# Mutating a minibinder against a RimI-like acetylase

The target is a ribosomal protein S18 acetylase RimI-like enzyme from Halobacteroidaceae.

Target sequence: MEIKIETAGVEDSDLVYQITKQAFQDYLGPAFSSLVPALQESKIDVKEDIKNKEVLIAYVDGMAAGSVRFYSINEKEYHLGRLGVLNKFAGKNIGKKLIKEVEKRVKASGGQEITLISAYQKKKLLHFYQRLGYEIEEIREDEDYTRVELKKQL

Starting binder sequence: MSAAFRLLKALERAKEQREAVRLLRILAAFLEAQIKKSKSPRTKRKIASAIRRIEELIEAYERGEVGAEEFFERTSSIVRAAGPYLADL

Computed backbone of the complex, before any changes:
Amino acid sequence: MEIKIETAGVEDSDLVYQITKQAFQDYLGPAFSSLVPALQESKIDVKEDIKNKEVLIAYVDGMAAGSVRFYSINEKEYHLGRLGVLNKFAGKNIGKKLIKEVEKRVKASGGQEITLISAYQKKKLLHFYQRLGYEIEEIREDEDYTRVELKKQL
Amino acid sequence: MSAAFRLLKALERAKEQREAVRLLRILAAFLEAQIKKSKSPRTKRKIASAIRRIEELIEAYERGEVGAEEFFERTSSIVRAAGPYLADL
């Protein structure tokens, strides 16, 4: 099994779009899918993210398995979002490899901190980030769902 | 569909300064609501900074002190800073 992580270009926009839709389709359950921004994006939105942010795709033996997006807020702080791994590739550490690659690239760019937002009810995902050294900055109740802000010093 | 997500996308695509100013005022209101929900001094400071940047940009626009290129560059920067606090998953 060979896992490779590559930077997405605009020619990959349909692929990133499909990975995101599939990975997030059950994120908050069917009743709350309209509240998940990853499910609301168009293909144009994804292409714009590829142009304006950094987008990575993980391949397992040449098959696209997951993606992640990150961008600078300022010189030292970066934000990570849209981490998605396709269900058929679950249990292969794809998410961990994607996060570690983001961390490597952020450090190489002079970044010192990564933040991310997750849904509090996604307990397995929250524990996944915590095992990677992310710490809860805040749990913020909102009218739709409870958000967890996480951060990691690099 | 999240109103905050659509607002951020509309700001990214805005082509006219007057329309972007209207949307920036709405964004500031969303951010004010988020400060009230936060218990983290660090998070409150980050959100307050984004709000202040909105206010300063609008004032510069109203005084004719900012050109279109700088205006949209600053708008884009504000949108990136605000995204984590509204609806980014």
């Amino acid at each position: 099994m060979e896992i490779k992580i590559e930077t997405a270009g605009v020619e990959d926009s349909d692929l990133v779009y499909q990975i995101t839709k599939q990975a997030f389709q059950d994120y908050l359950g069917p009743a709350f899918s309209s509240l998940v921004p990853a499910l609301q994006e168009s293909k144009i939105d994804v292409k714009e993210d590829i142009k304006n942010k950094e987008v990575l795709i993980a391949y397992v033996d040449g098959m696209a398995a997951g993606s992640v997006r990150f961008y600078s807020i300022n010189e030292k702080e970066y934000h990570l979002g849209r981490l998605g791994v396709l269900n058929k590739f679950a249990g292969k550490n794809i998410g961990k490899k994607l996060i570690k690659e983001v961390e490597k690239r952020v450090k190489a760019s002079g970044g010192q901190e990564i933040t991310l937002i997750s849904a509090y009810q996604k307990k397995k995902l929250l524990h996944f980030y915590q095992r990677l050294g992310y710490e809860i900055e805040e749990i913020r109740e909102d009218e739709d769902y409870t958000r967890v802000e996480l951060k990691k010093q690099l | 569909m999240s109103a905050a997500f659509r607002l951020l996308k509309a700001l990214e695509r805005a082509k006219e300064q007057r329309e972007a100013v209207r949307l920036l005022r709405i964004l500031a209101a969303f951010l004010e609501a988020q400060i009230k929900k936060s218990k983290s001094p660090r998070t409150k400071r980050k959100i307050a900074s984004a709000i202040r940047r909105i206010e300063e940009l609008i004032e510069a626009y109203e005084r004719g002190e900012v050109g279109a290129e700088e205006f949209f560059e600053r708008t884009s920067s504000i949108v990136r800073a605000a995204g984590p606090y509204l609806a980014d998953l």

All structures and effects on binding described here are computed predictions, not laboratory measurements.

## Design 1: S38H

With S38H in a binder loop, predicted affinity falls sharply. The serine hydrogen-bonds to target E138, but the mutant cannot be placed reliably on the target, so its contacts offer no explanation. The starting design remains the current lead.

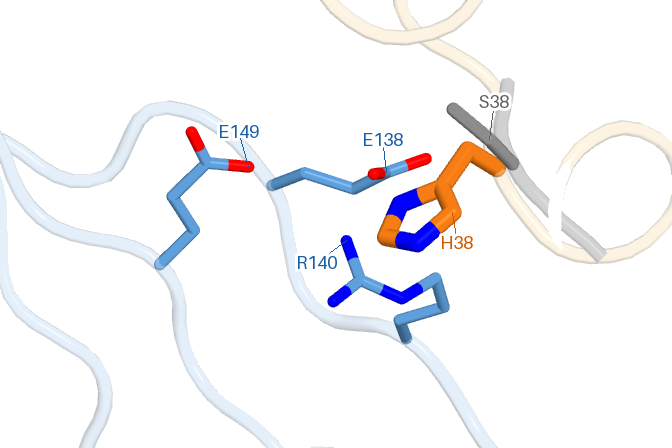
S38H overlaid on the earlier pose near target E138, R140 and E149, with the old side chain gray, the new one orange and target residues blue. Only one of the repeated predictions is pictured each time, with dashes for its possible hydrogen bonds; some don't hold up in repeat predictions, and the text doesn't count them.

## Design 2: Q34E, A87N, L89P

Combining Q34E in helix 2 with A87N and L89P in the C-terminal tail makes predicted binding stronger. Where Q34 only grazes the target, E34 forms a salt bridge with target R140, and N87 adds hydrogen bonds to target R82. P89 keeps the leucine's packing against target Y27 and Y145, and trades target P37 and S118 for a backbone hydrogen bond with target A38. The credit cannot be divided, and all three mutations pass into the current lead.

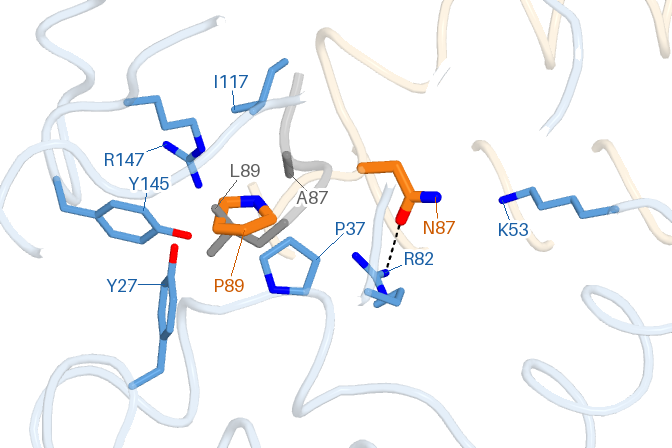
L89P and A87N among target Y27, P37, R82 and Y145.

## Design 3: K9R, P84K, D88A

Predicted affinity decreases with K9R, P84K and D88A. In helix 1, R9 adds salt bridges to target E41 and D45 but approaches the positive target R69 and R82. K84, in helix 4, leaves target H79 for T115. A88 rests against target P37 and gives up the aspartate's bonds to target H79, R82 and R147, a plausible cost that is not isolated here.

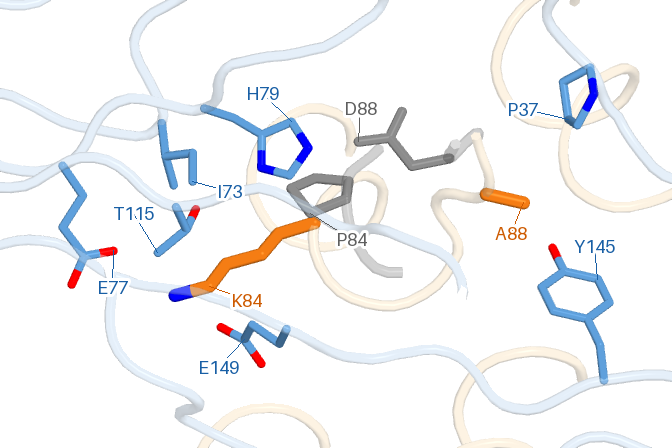
P84K and D88A with target P37, I73, H79 and T115.

## Design 4: K39Y, P84V, D88Y

The design carrying K39Y, P84V and D88Y is inferior to the current lead by the score. Y39 exchanges a backbone hydrogen bond to target E138 for packing, while V84 keeps the proline's partners. Y88 lies against target I117 and R147 but cannot form the salt bridge to target R82, which suggests that extra packing is a poor substitute for this charge pair.

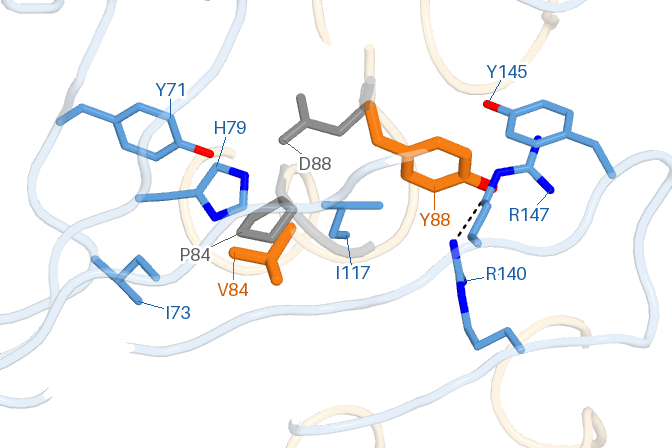
D88Y and P84V beside target I73, H79, I117 and R147.

## Design 5: M1W, T43K, D88F

Together, M1W, T43K and D88F are predicted to be severely damaging. In the current lead, M1 touches target R147, and T43 in helix 3 skirts target E137, E138 and E149. Phenylalanine again removes the acid facing target R82, but without a trustworthy model of the complex, the cause stays open.

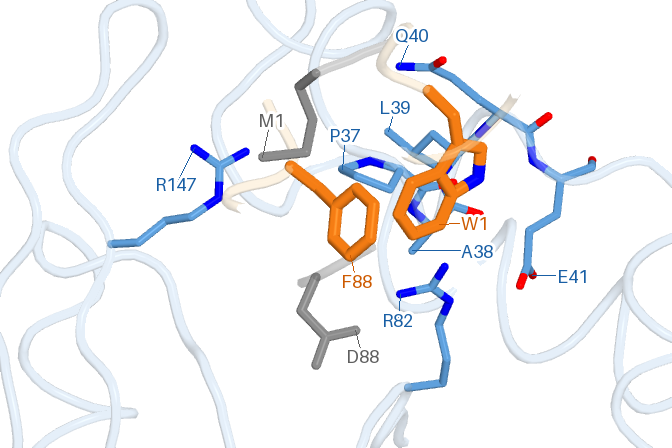
D88F and M1W superimposed on the earlier pose, near target P37, Q40, R82 and R147.

## Design 6: K9Q, R13Y, S38E

Predicted binding is much weaker with K9Q, R13Y and S38E. No dependable bound arrangement emerges, so only the old contacts can guide us. The helix 1 mutations remove the charges that pair with target D49 and D45, and E38 would put an acid beside target E138. Both changes probably spoil the match to an acidic surface.

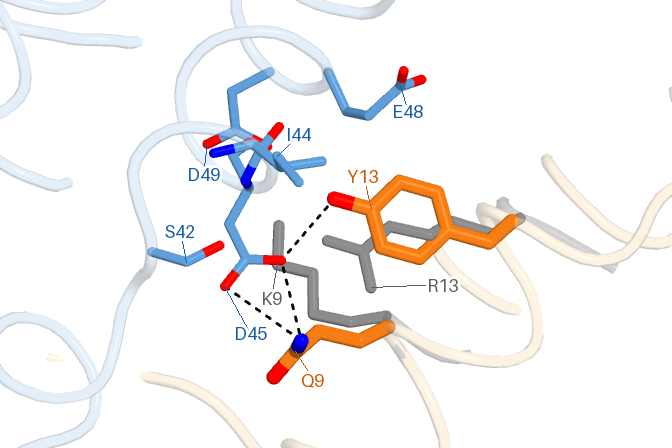
R13Y and K9Q opposite target D45, E48 and D49.

## Design 7: E34D, K37H, Y85V

E34D, K37H and Y85V bring a large fall in predicted affinity. D34 loses the salt bridge to target R140, perhaps because aspartate is too short. H37 replaces a salt bridge to target D142 with a hydrogen bond to target E143, and the V85 backbone bonds to target R140. Elsewhere, binder R42 and K46 lose their bridges to target E113 and E77, respectively.

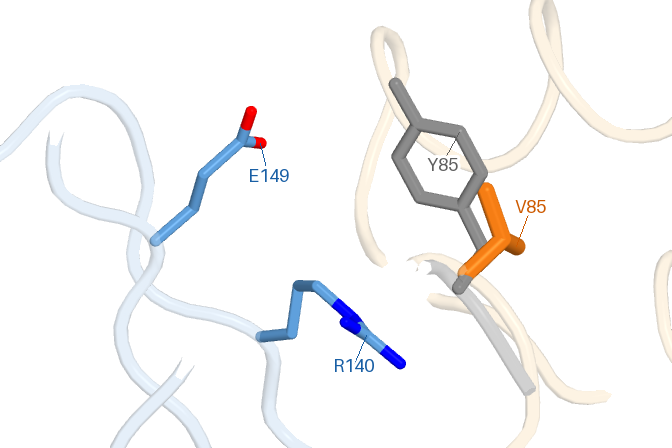
Y85V next to target R140 and E149.

## Design 8: K9T

K9T alone weakens predicted binding. Lysine lies along target D45 and forms a salt bridge with target D49, whereas threonine only hydrogen-bonds to the former. A short, neutral side chain apparently cannot make up for the lost ion pair, even though it removes a like charge near target K53.

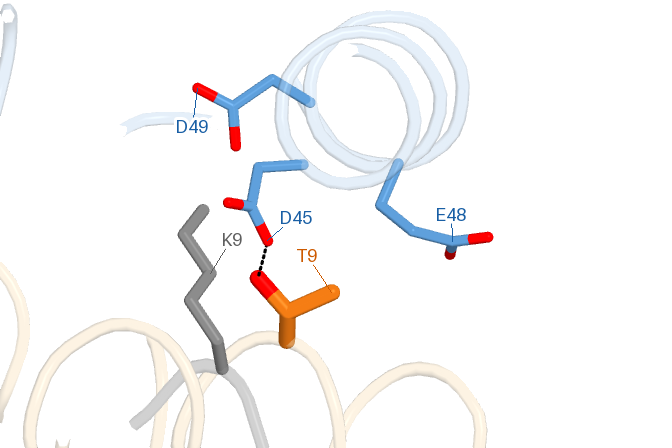
K9T facing target D45, E48 and D49.

## Design 9: D88E

D88E is predicted to be tolerated, with essentially no change, and the current lead stays as it is. Glutamate drops the hydrogen bond to target H79 but keeps the salt bridge to target R82 and the contacts with target I117 and R147. Charge seems to matter more here than exact length.

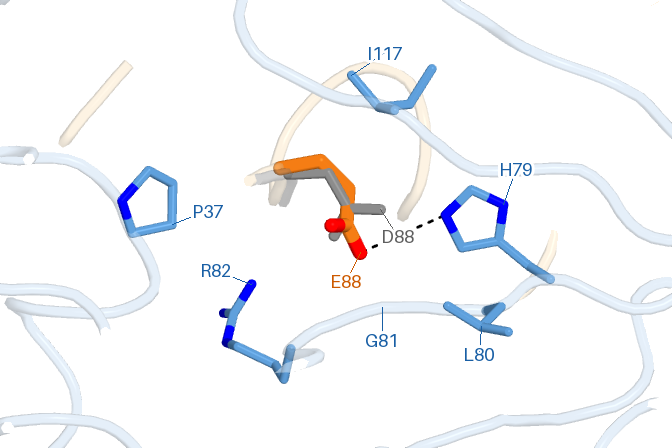
D88E with target H79, R82 and I117.

## Design 10: N87V, D88E, P89L

When the tail takes N87V, D88E and P89L, predicted affinity falls. V87 sits against target P37 without the asparagine's hydrogen bonds to target R82, and E88 leaves that arginine for target Y145. L89 contacts target Y27, S118 and A119 but lacks the backbone bond to target A38. Since D88E alone is neutral, N87 and P89 may help hold the acid in place.

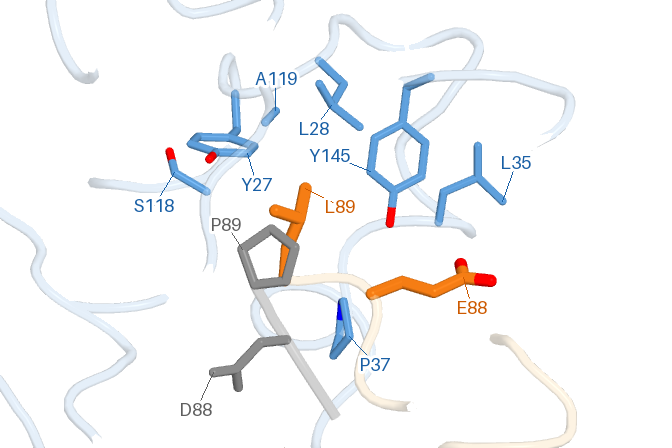
P89L and D88E among target Y27, S118, A119 and Y145.

## Design 11: S38H, A81V, D88E

Predicted affinity rises with S38H, A81V and D88E, and this design becomes the current lead. H38 keeps a hydrogen bond to target E138 while adding packing against it and target R140. V81, like the alanine, only brushes target I73, and E88 retains the bridge to target R82. S38H alone is predicted to be very damaging and D88E neutral, so context evidently matters, though the contacts do not show why.

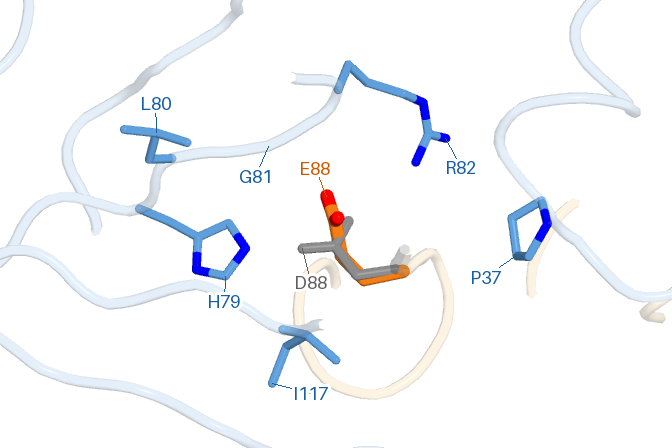
D88E in the vicinity of target H79, R82 and I117.

## Design 12: K36R, F72W, V81A

By the score, the combination of K36R, F72W and V81A is far inferior. Neither K36 nor F72 contacts the target consistently, V81 does so only lightly, and the mutant has no reliable placement. The reversion restores the pairing of H38 with A81 seen in design 1, but F72W could also disturb the binder's fold.

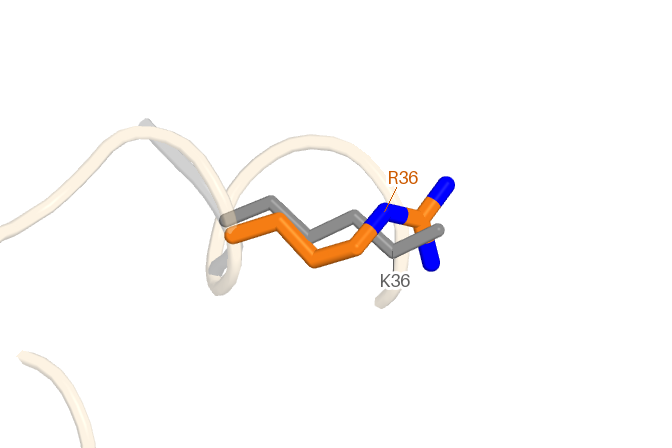
K36R laid onto the earlier pose, with no target residue near enough to draw.

## Design 13: H38F

H38F is predicted to be advantageous and joins the current lead. Phenylalanine gives up the hydrogen bond to target E138 yet still lies against that residue and target R140. This suggests that covering their aliphatic stems is worth more than the polar bond. The binder's N-terminus also gains contacts, M1 with target D144 and R147, and S2 with target Q40.

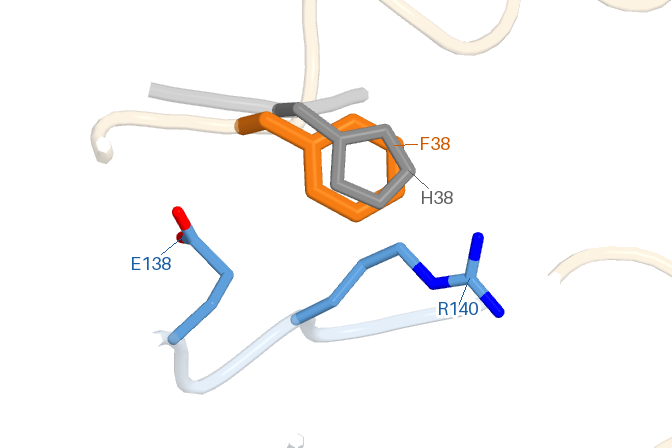
H38F against target E138 and R140.

## Design 14: F5S, F38E, K39H

With F5S, F38E and K39H, predicted affinity decreases steeply. The complex is too uncertain to reveal new contacts. Serine removes the ring that covers target P37, Q40 and E41, and E38 would again bring an acid up to target E138. Either could contribute.

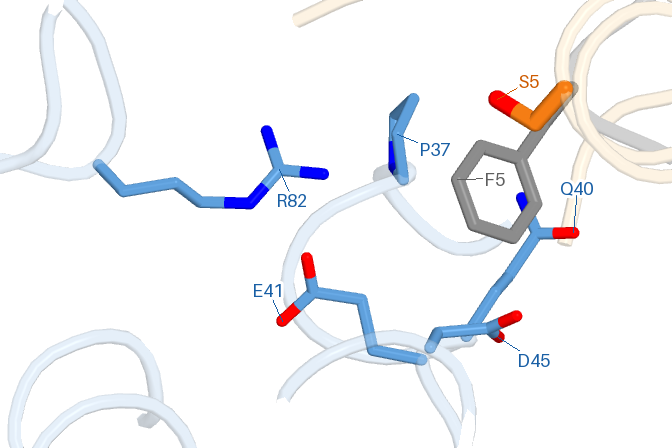
F5S overlaid on the earlier pose beside target P37, Q40 and E41.

## Design 15: M1Q, F38T, K39M

M1Q, F38T and K39M leave predicted binding far weaker. Q1 loses the methionine's packing against target D144 and R147, and T38 hardly reaches target E138. M39 preserves the backbone hydrogen bond to that glutamate, so lost packing at binder positions 1 and 38 is the likelier cause.

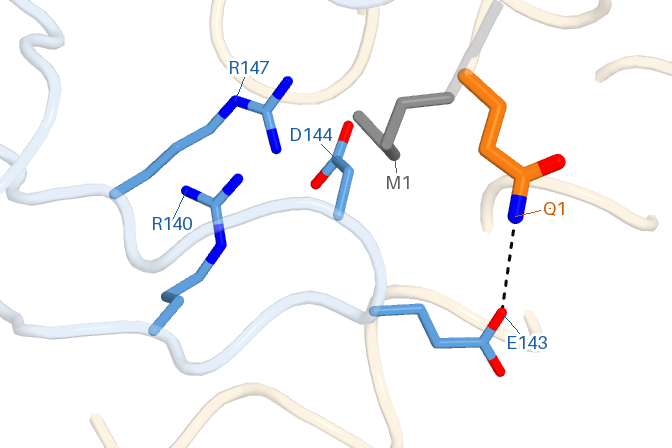
M1Q near target E143, D144 and R147.

## Design 16: F5N, K37D, K39H

A large decrease in predicted affinity follows F5N, K37D and K39H. N5 holds on to target P37 but not Q40 or E41, while H39 keeps its backbone bond. The charge reversal at binder position 37 removes salt bridges to target D142 and E143, and probably suits that acidic loop poorly.

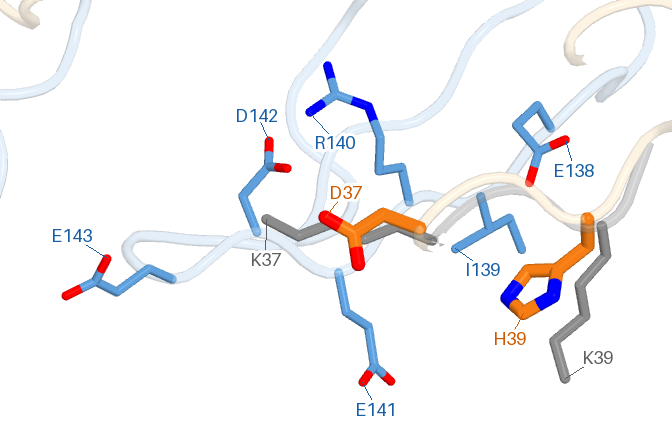
K37D and K39H along target E138, R140, D142 and E143.

## Design 17: E34K, F38Y, V81T

The set E34K, F38Y and V81T is predicted to be highly damaging. K34 pairs with target D142 instead of R140, and binder K37 loses its own bridge to that aspartate, perhaps through competition. Y38 keeps the ring packing and adds a hydrogen bond to target R140, whereas T81 largely lets go of target I73. No mutation can be blamed individually.

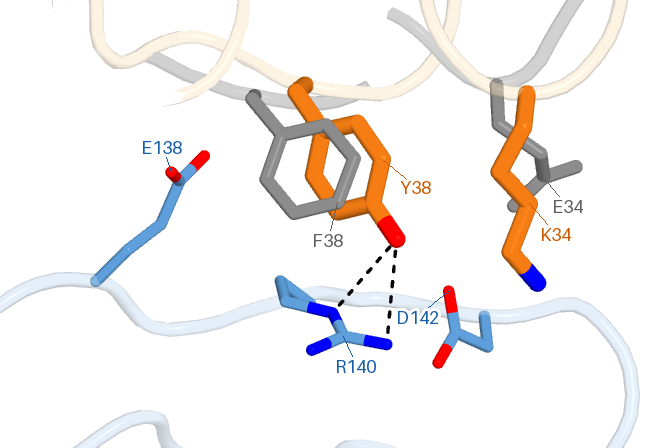
F38Y and E34K with target E138, R140 and D142.

## The final design

Design 13 is the best overall, with predicted binding far stronger than at the start. It carries Q34E, S38F, A81V, A87N, D88E and L89P.

Final binder sequence: MSAAFRLLKALERAKEQREAVRLLRILAAFLEAEIKKFKSPRTKRKIASAIRRIEELIEAYERGEVGAEEFFERTSSIVRVAGPYLNEP

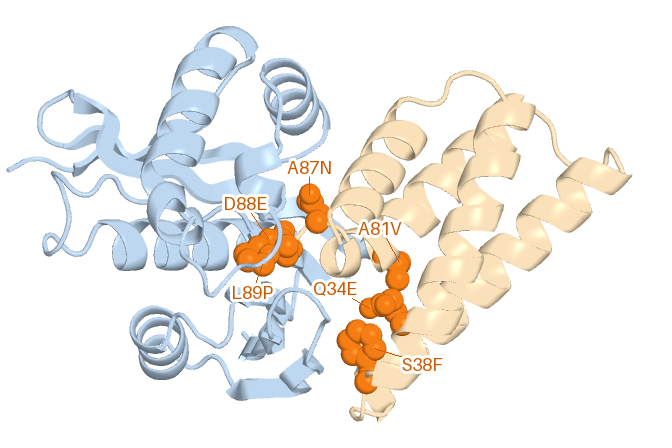
The final complex, with the target pale blue, the binder pale orange and side chains that differ from the start as orange spheres.

## What this target wants

The predictions favor basic binder residues opposite the target's acidic patches: K9 and R13 facing target D49 and D45, K37 facing target D142 and E143, and R42 and K46 facing target E77. Of these, only K9 is tested alone. Acids are favored opposite the target's arginines, with binder E34 at target R140 and either aspartate or glutamate at binder position 88 for target R82.

For packing, the predictions favor binder F38 over target E138 and R140, at least alongside binder V81 and E88, and binder F5 over target P37, Q40 and E41. In the tail, they favor N87 bonding to target R82 and P89 resting against target Y27 and Y145.

They disfavor threonine at binder position 9 and, judging from combined mutations, small polar residues at 5, aspartate or lysine at 34, acids at 37 or 38, and loss of the negative charge at 88.